# An antibody Fv against tick glutaredoxin-2

The target is mitochondrial glutaredoxin-2 from ticks (Ixodoidea).

Target sequence: MSAATDFIEQTLEKNPVVIFSKSYCPFCHKAKRVFDELQVPYLAVELDGRADGGDIQEVLKQKTGARTVPRVFVNKQCLGGGSDVENMYREEKLQKLLQSNGLL

Starting Fv, numbered sequentially along each chain: VH: EVQLVQSGAEVKKPGESLKISCKGSGYLLKPGYIGWVRQMPGKGLEWMGIIELDDLEARYSPSFQGQVTISADKSITTAYLQWSSLKASDTAMYYCARLIIISPDTWEFLWGQGTLVTVSS VL: DIVMTQTPLSSPVTLGQPASISCRSSQSLEDVLGINYLSWLQQRPGQPPRLLIYEGSKRLSGVPDRFSGSGAGTDFTLKISRVEAEDVGVYYCMQIDDDTATFGGGTKVEIK

Computed backbone of the complex, before any changes:
Amino acid sequence: MSAATDFIEQTLEKNPVVIFSKSYCPFCHKAKRVFDELQVPYLAVELDGRADGGDIQEVLKQKTGARTVPRVFVNKQCLGGGSDVENMYREEKLQKLLQSNGLL
Amino acid sequence: EVQLVQSGAEVKKPGESLKISCKGSGYLLKPGYIGWVRQMPGKGLEWMGIIELDDLEARYSPSFQGQVTISADKSITTAYLQWSSLKASDTAMYYCARLIIISPDTWEFLWGQGTLVTVSS
Amino acid sequence: DIVMTQTPLSSPVTLGQPASISCRSSQSLEDVLGINYLSWLQQRPGQPPRLLIYEGSKRLSGVPDRFSGSGAGTDFTLKISRVEAEDVGVYYCMQIDDDTATFGGGTKVEIK
């Protein structure tokens, strides 16, 4: 089990909402703003500021089928990228998911 | 100031390979996204795909998947568009475009000058 | 997949007269904060495209105020209040969704 795998698993265990992100990525900013609008706290893991960022993206690819950022998780469940989160918000599915998990 | 400089025009025959380039300047070594757009003679703009310079991961429009290769060398902030075997239908102007943030809420493309590729027998 | 439909295909205009270009998207381009991610590009003959309007209605610095964008959701309009000779070219609406761009088919503005 790699150090990147351990980091991801520990991060998801400790934080109900996690966004794997890059600070220069506009799509990541869109995902963050959805949670900001709902006033739901999240942890942003900025991969471009980490020496192991590439390793983390590879494990995310293995776990989710995509290595692109953002990668958004709610209670360890991957919701996909920024447009997926925004569509879920628009359809009220994100709000229901967050409510059912006691986060909204 | 950020600029994109593309390699010069190409005249090729069907079956030949080709690799054209798009070099960024100004914000050298800064991670970012470079996309490629095709414009066939007298036609509109077509999205081909994009590459992220940080991890060199390319993504393609379904119409172009398997038809071209998008790659980059981040040490020189350069993206490439590559054909293994050109067809006459590949005759077009090819633009690269870098995704930049122009406001806190919005990102847009900064465009290169274009590379004309002519494929004829 | 988002489809962007522009009308008209061609807009011949007398110098000094207005031009109006429509763009219709198959899906709303409005985000959760009410920001419309619709851009207008100008492509003069022999030149690369350039950005004119972003967020549906905001002019990029240096773009003359005779260009205006309006609309929301799925329906957007670019207007040129008084067409000048330098405005000849093809205009495209565009949206960027994640890492993919979609373009309208283009509207050629020309002087008749």

All structures and binding outcomes here are predicted rather than measured.

## Heavy-chain Trp107Met and light-chain Asp98Val

In the starting design, the first template, heavy-chain Trp107 rests on target Pro26 and Lys30, and light-chain Asp98 hydrogen-bonds to target Ser83. Together, the mutations are predicted to be neutral for binding, and the template stands.

Met107 touches target Tyr24, Pro26 and His29, while Val98 trades Ser83 for target Phe27. New contacts may roughly offset those lost.

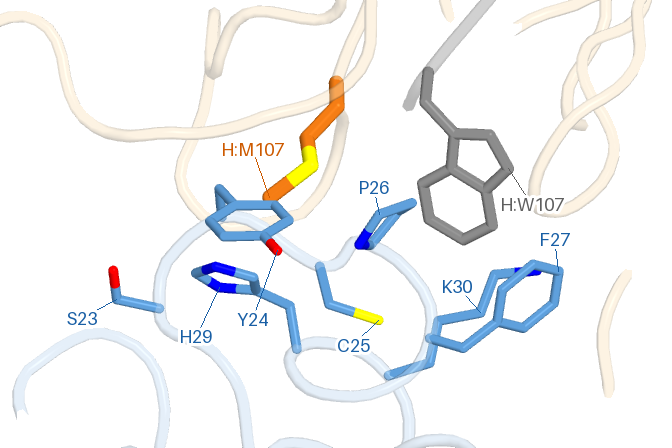
Heavy-chain Trp107Met, old side chain gray and new orange, with target Tyr24, Pro26, His29 and Lys30 in blue. Here and below, any dashes link polar atoms that lie close in one sampled model; the discussion ignores those that don't recur across predictions.

## Heavy-chain Glu52Trp

Heavy-chain Glu52 forms a salt bridge with target Lys22 and a hydrogen bond with target Tyr24. With tryptophan here, predicted binding deteriorates.

No reliable pose emerges. Plausibly the site misses the negative charge, cannot accommodate the bulky ring, or both.

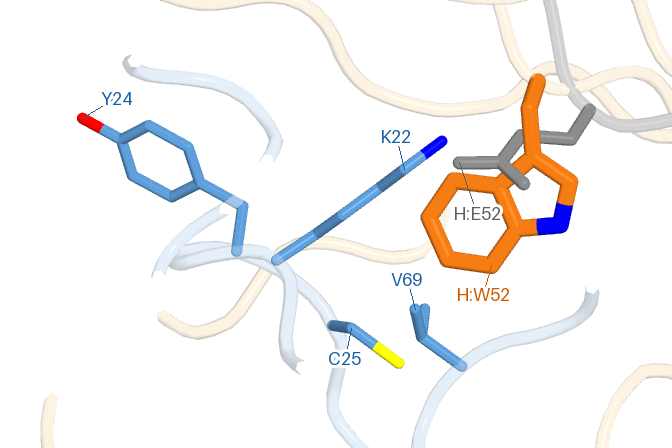
Heavy-chain Glu52Trp beside target Lys22 and Tyr24.

## Heavy-chain Asp54Leu and light-chain Leu33Gln

Heavy-chain Asp54 pairs with target Lys22, and light-chain Leu33 lies against target Arg33 and Glu37. In the models, this candidate looks like a better binder and becomes the template.

Leu54 exchanges the salt bridge for packing against target Lys22, Tyr24 and Asp48. Gln33 only grazes its charged neighbours, which may suit an amide better than a hydrocarbon, and light-chain Asp31 no longer sits near the like-charged target Glu86. Either mutation could be responsible.

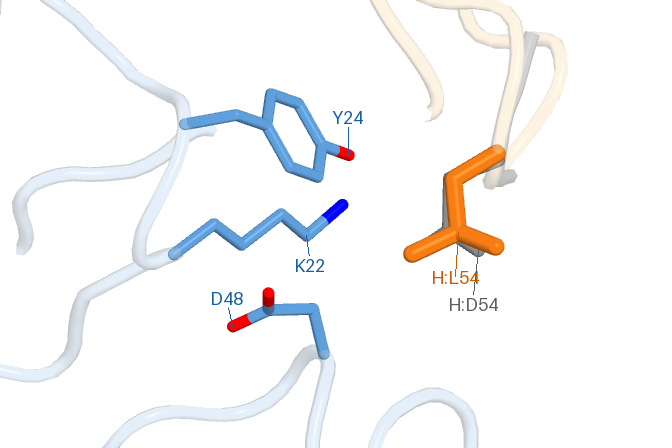
Heavy-chain Asp54Leu with target Lys22, Tyr24 and Asp48.

## Heavy-chain Tyr33Val

Heavy-chain Tyr33 spans target Tyr24, Cys25 and Phe27. The computed verdict on valine is a large loss.

The complex cannot be modelled with confidence, but a short, branched side chain probably cannot cover the surface that the ring does.

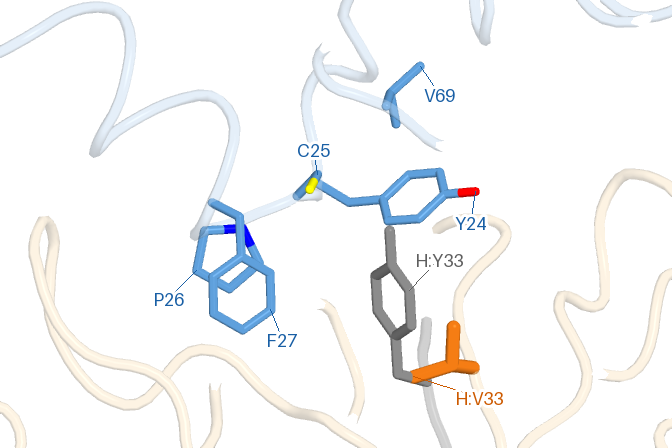
Heavy-chain Tyr33Val with target Tyr24, Cys25 and Phe27.

## Heavy-chain Pro31Asn and Glu52Asp

Heavy-chain Pro31 touches target Tyr24, while Glu52 bonds to that residue and to target Lys22. The pair of mutations appears inconsequential for predicted binding and is not kept.

Asn31 still touches the tyrosine, and Asp52 retains both salt bridge and hydrogen bond, which may be why little changes.

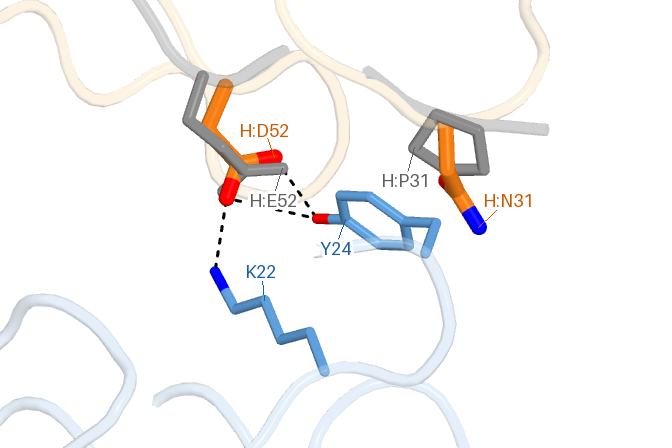
Heavy-chain Pro31Asn and Glu52Asp near target Lys22 and Tyr24.

## Light-chain Tyr37Gln

Light-chain Tyr37 leans on target Lys30 and hydrogen-bonds to target Arg33. Introduced into the template, glutamine is expected to preserve binding, and the template is unchanged.

Gln37 makes no lasting target contact, although light-chain Ser28 gains a backbone hydrogen bond with target Arg90. This tyrosine's contacts seem dispensable or replaceable.

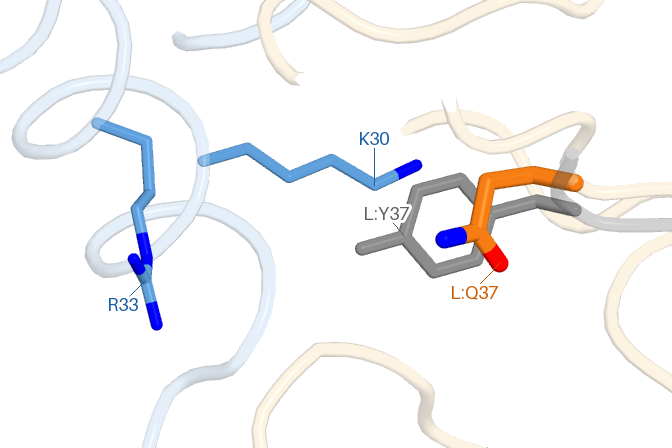
Light-chain Tyr37Gln with target Lys30 and Arg33.

## Heavy-chain Tyr33Val and Trp107Tyr

Heavy-chain Tyr33 covers target Tyr24, Cys25 and Phe27, and heavy-chain Trp107 now meets target Pro26 and His29. Applied together, the mutations are predicted to be severely detrimental.

There is no trustworthy pose. Tyr33Val alone fares similarly, so it probably accounts for the loss, and Trp107Tyr offers no evident rescue.

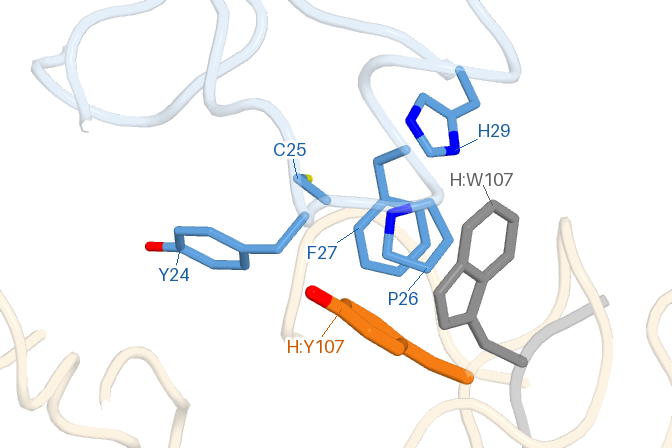
Heavy-chain Trp107Tyr near target Pro26 and His29.

## Heavy-chain Glu52Trp alongside Leu54

In the present template, heavy-chain Glu52 still bonds to target Lys22 and Tyr24. After mutation to tryptophan, predicted binding deteriorates sharply.

The pose is again uncertain. With heavy-chain Asp54 already gone, removing another acidic partner of the lysine may cost more.

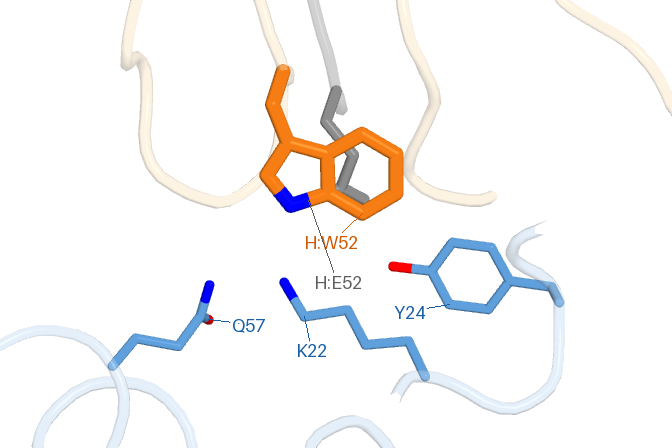
Heavy-chain Glu52Trp with target Lys22, Tyr24 and Gln57.

## Light-chain Asp99Tyr

Light-chain Asp99 only brushes target Phe27. The modelled Asp99Tyr candidate looks like a better binder than the template and replaces it.

Tyr99 settles against target Phe27 and Thr68 and hydrogen-bonds to the backbone of target Val69. A ring for packing, tipped with a hydroxyl, apparently outweighs the hydrogen bonds lost between light-chain Asp98 and target Ser83.

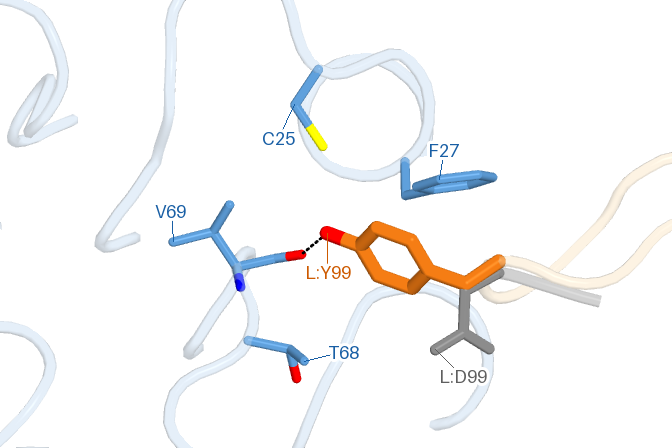
Light-chain Asp99Tyr with target Phe27, Thr68 and Val69.

## Heavy-chain Pro31Leu and light-chain Asp31Glu

Heavy-chain Pro31 contacts target Tyr24, and light-chain Asp31 now forms a salt bridge with target Arg33. The predicted result of changing both is a loss.

Leu31 keeps the tyrosine contact, but Glu31 gives up the salt bridge and reaches target Glu86. Exchanging attraction for repulsion is a likely cause, though neither mutation is tested alone.

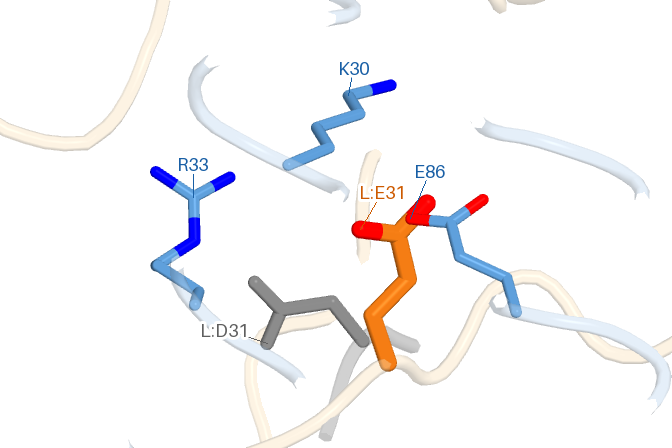
Light-chain Asp31Glu with target Lys30, Arg33 and Glu86.

## Heavy-chain Pro31Asp and Glu52Thr

Heavy-chain Pro31 and Glu52 both touch target Tyr24, and Glu52 also pairs with target Lys22. In the prediction, these mutations appear detrimental to binding.

Asp31 adds a hydrogen bond to the tyrosine, but Thr52 has no stable target contact, and heavy-chain Leu54 parts from target Asp48. An acid at position 31 seemingly cannot substitute for one at 52.

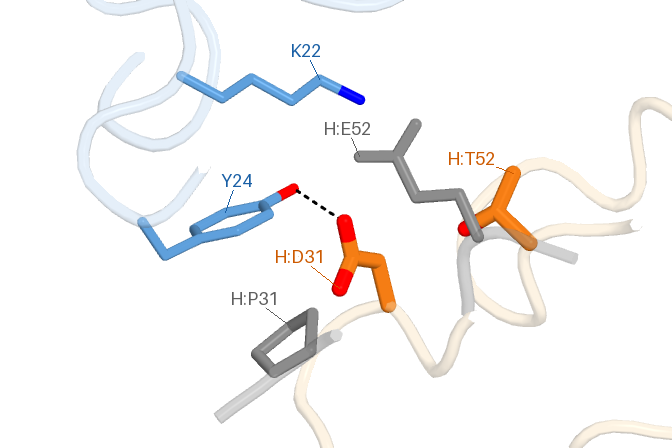
Heavy-chain Pro31Asp and Glu52Thr beside target Lys22 and Tyr24.

## Heavy-chain Glu52Asp

This mutation shortens heavy-chain Glu52, the partner of target Lys22 and Tyr24, by one methylene. Built into the template, it tightens predicted binding and is carried forward.

Asp52 keeps the salt bridge and hydrogen bond, while heavy-chain Tyr33 gains contact with target Cys25 and Pro26. The shorter acid may let that ring seat more closely. Its earlier neutral showing could reflect the accompanying Pro31Asn or the different template.

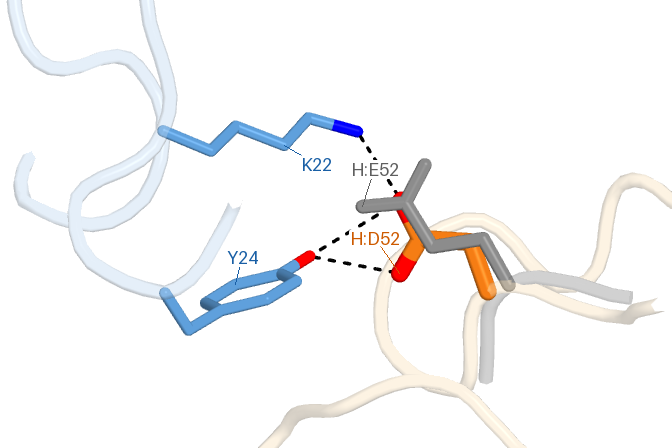
Heavy-chain Glu52Asp with target Lys22 and Tyr24.

## Heavy-chain Tyr33Ala

Heavy-chain Tyr33 now lies across target Tyr24, Cys25 and Pro26. Alanine here is predicted to be highly detrimental to binding.

Ala33 makes no persistent contact, and other interactions lapse in both chains. As with valine, the result suggests that the ring anchors the interface.

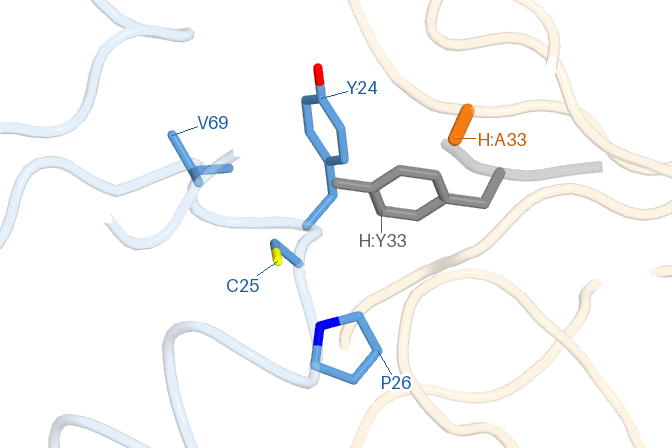
Heavy-chain Tyr33Ala with target Tyr24, Cys25 and Pro26.

## Light-chain Gln33Leu

Light-chain Gln33 now sits against target Arg33 and Glu37. On reversion to leucine, computed binding deteriorates.

Leucine touches the same residues, but light-chain Asp31 again approaches target Glu86, and several contacts disappear elsewhere. Glutamine may help by positioning its loop, which supports a share for it in the earlier paired gain.

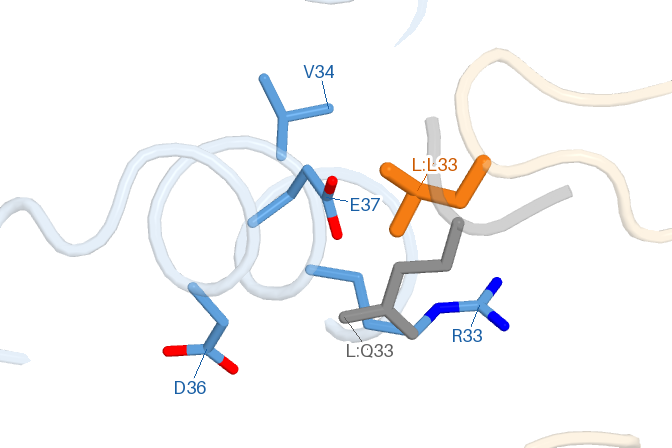
Light-chain Gln33Leu near target Arg33 and Glu37.

## Heavy-chain Asp105Ser

Heavy-chain Asp105 forms a salt bridge with target Arg33. As modelled, the serine candidate looks neither better nor worse than the template, which stays.

Ser105 only skims target His29 and Arg33. The bridge may matter little because light-chain Asp31 also pairs with that arginine.

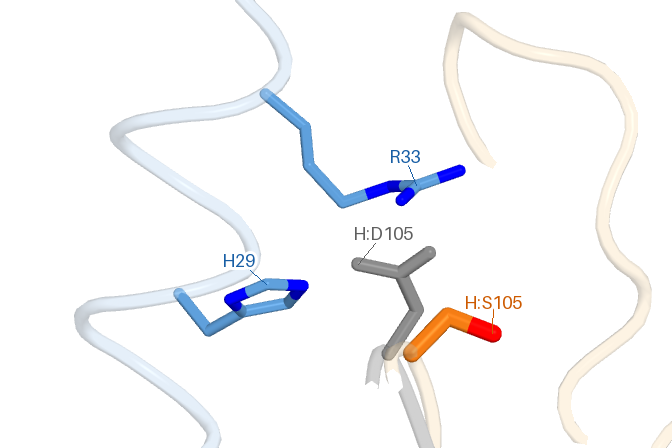
Heavy-chain Asp105Ser with target His29 and Arg33.

## Light-chain Val32Phe

Light-chain Val32 nestles among target Arg33, Val34, Glu37 and Tyr89. For phenylalanine, the computed verdict is a loss.

Phe32 keeps those neighbours and adds a backbone hydrogen bond with target Glu86. However, light-chain Asp31 also nears that acid, heavy-chain Tyr33 leaves target Pro26, and light-chain Ile96 loses its backbone hydrogen bond with target Lys30. The added bulk probably displaces the loop.

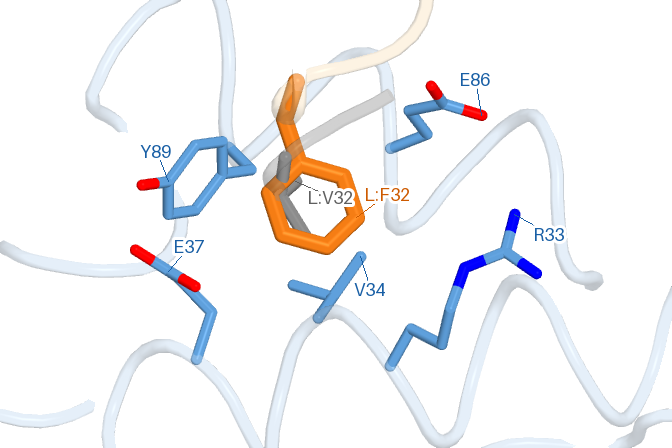
Light-chain Val32Phe among target Arg33, Val34, Glu37, Glu86 and Tyr89.

## Heavy-chain Leu54Asp and light-chain Tyr99Asp

Heavy-chain Leu54 contacts target Lys22, Tyr24 and Asp48, while light-chain Tyr99 engages target Phe27, Thr68 and Val69. Restoring both aspartates appears detrimental to predicted binding.

Asp54 regains its salt bridge to the lysine, but Asp99 reaches only the phenylalanine, and heavy-chain Arg59 loses target Thr68. Lost packing around that threonine may contribute.

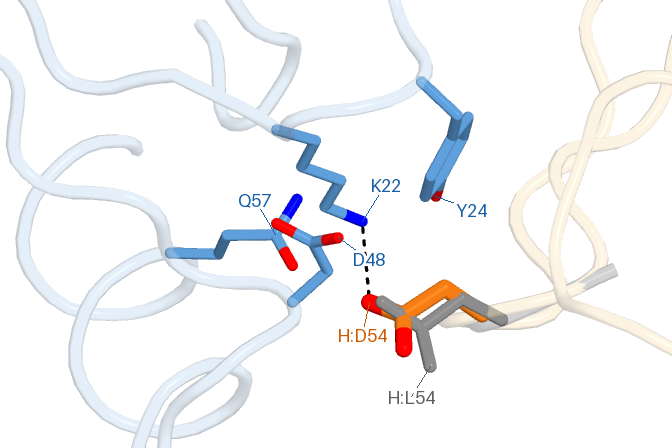
Heavy-chain Leu54Asp with target Lys22, Tyr24 and Asp48.

## Light-chain Tyr99Asp

Light-chain Tyr99, which meets target Phe27, Thr68 and the Val69 backbone, now reverts alone. Placed in the template, aspartate is expected to loosen binding greatly.

Asp99 retains only the phenylalanine contact, and heavy-chain Tyr33 loses target Pro26, so Tyr99 may support packing beyond its own site. The double reversion fares less badly, leaving any benefit of heavy-chain Leu54 in doubt.

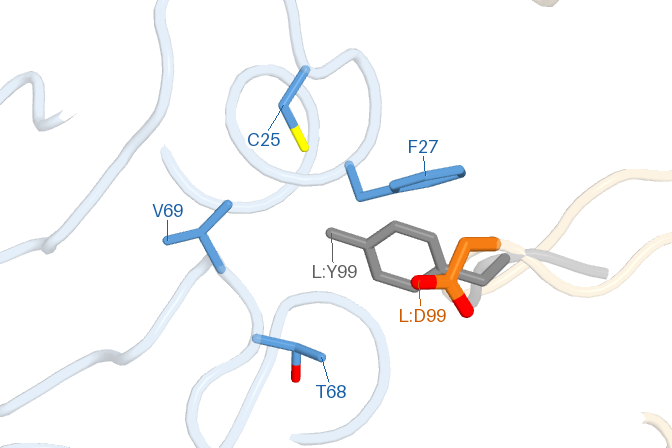
Light-chain Tyr99Asp with target Phe27, Thr68 and Val69.

## The final design and what the target wants

The best design carries heavy-chain Glu52Asp and Asp54Leu with light-chain Leu33Gln and Asp99Tyr. It is predicted to bind far better than the starting Fv, through a confidently modelled interface.

Final sequences: VH: EVQLVQSGAEVKKPGESLKISCKGSGYLLKPGYIGWVRQMPGKGLEWMGIIDLLDLEARYSPSFQGQVTISADKSITTAYLQWSSLKASDTAMYYCARLIIISPDTWEFLWGQGTLVTVSS VL: DIVMTQTPLSSPVTLGQPASISCRSSQSLEDVQGINYLSWLQQRPGQPPRLLIYEGSKRLSGVPDRFSGSGAGTDFTLKISRVEAEDVGVYYCMQIDDYTATFGGGTKVEIK

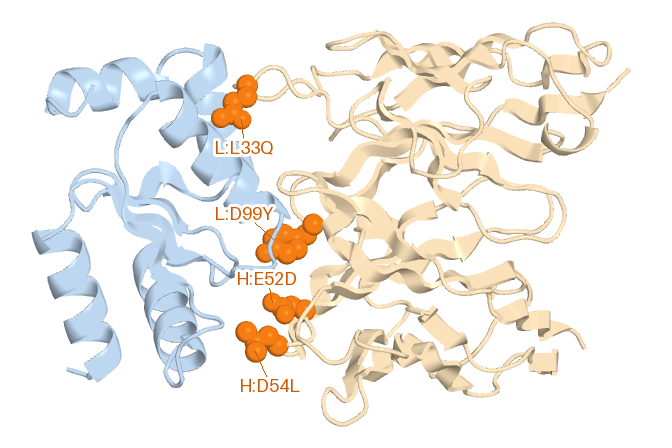
The final complex, target pale blue and binder pale orange, with side chains that differ from the start as orange spheres.

The predictions favor tyrosines at heavy-chain 33, over target Tyr24 to Pro26, and at light-chain 99, against target Phe27 and Thr68 and bonded to the Val69 backbone. They also favor an acid at heavy-chain 52, preferably aspartate, for target Lys22 and Tyr24. Along the target helix bearing Arg33 and Glu37, they prefer light-chain Asp31, a compact Val32 and a polar Gln33.

Heavy-chain 105 and light-chain 37 appear more tolerant. The models disfavor small replacements for either key tyrosine, loss of the acid at heavy-chain 52, bulk at light-chain 32, and changes that bring the acid at light-chain 31 close to target Glu86.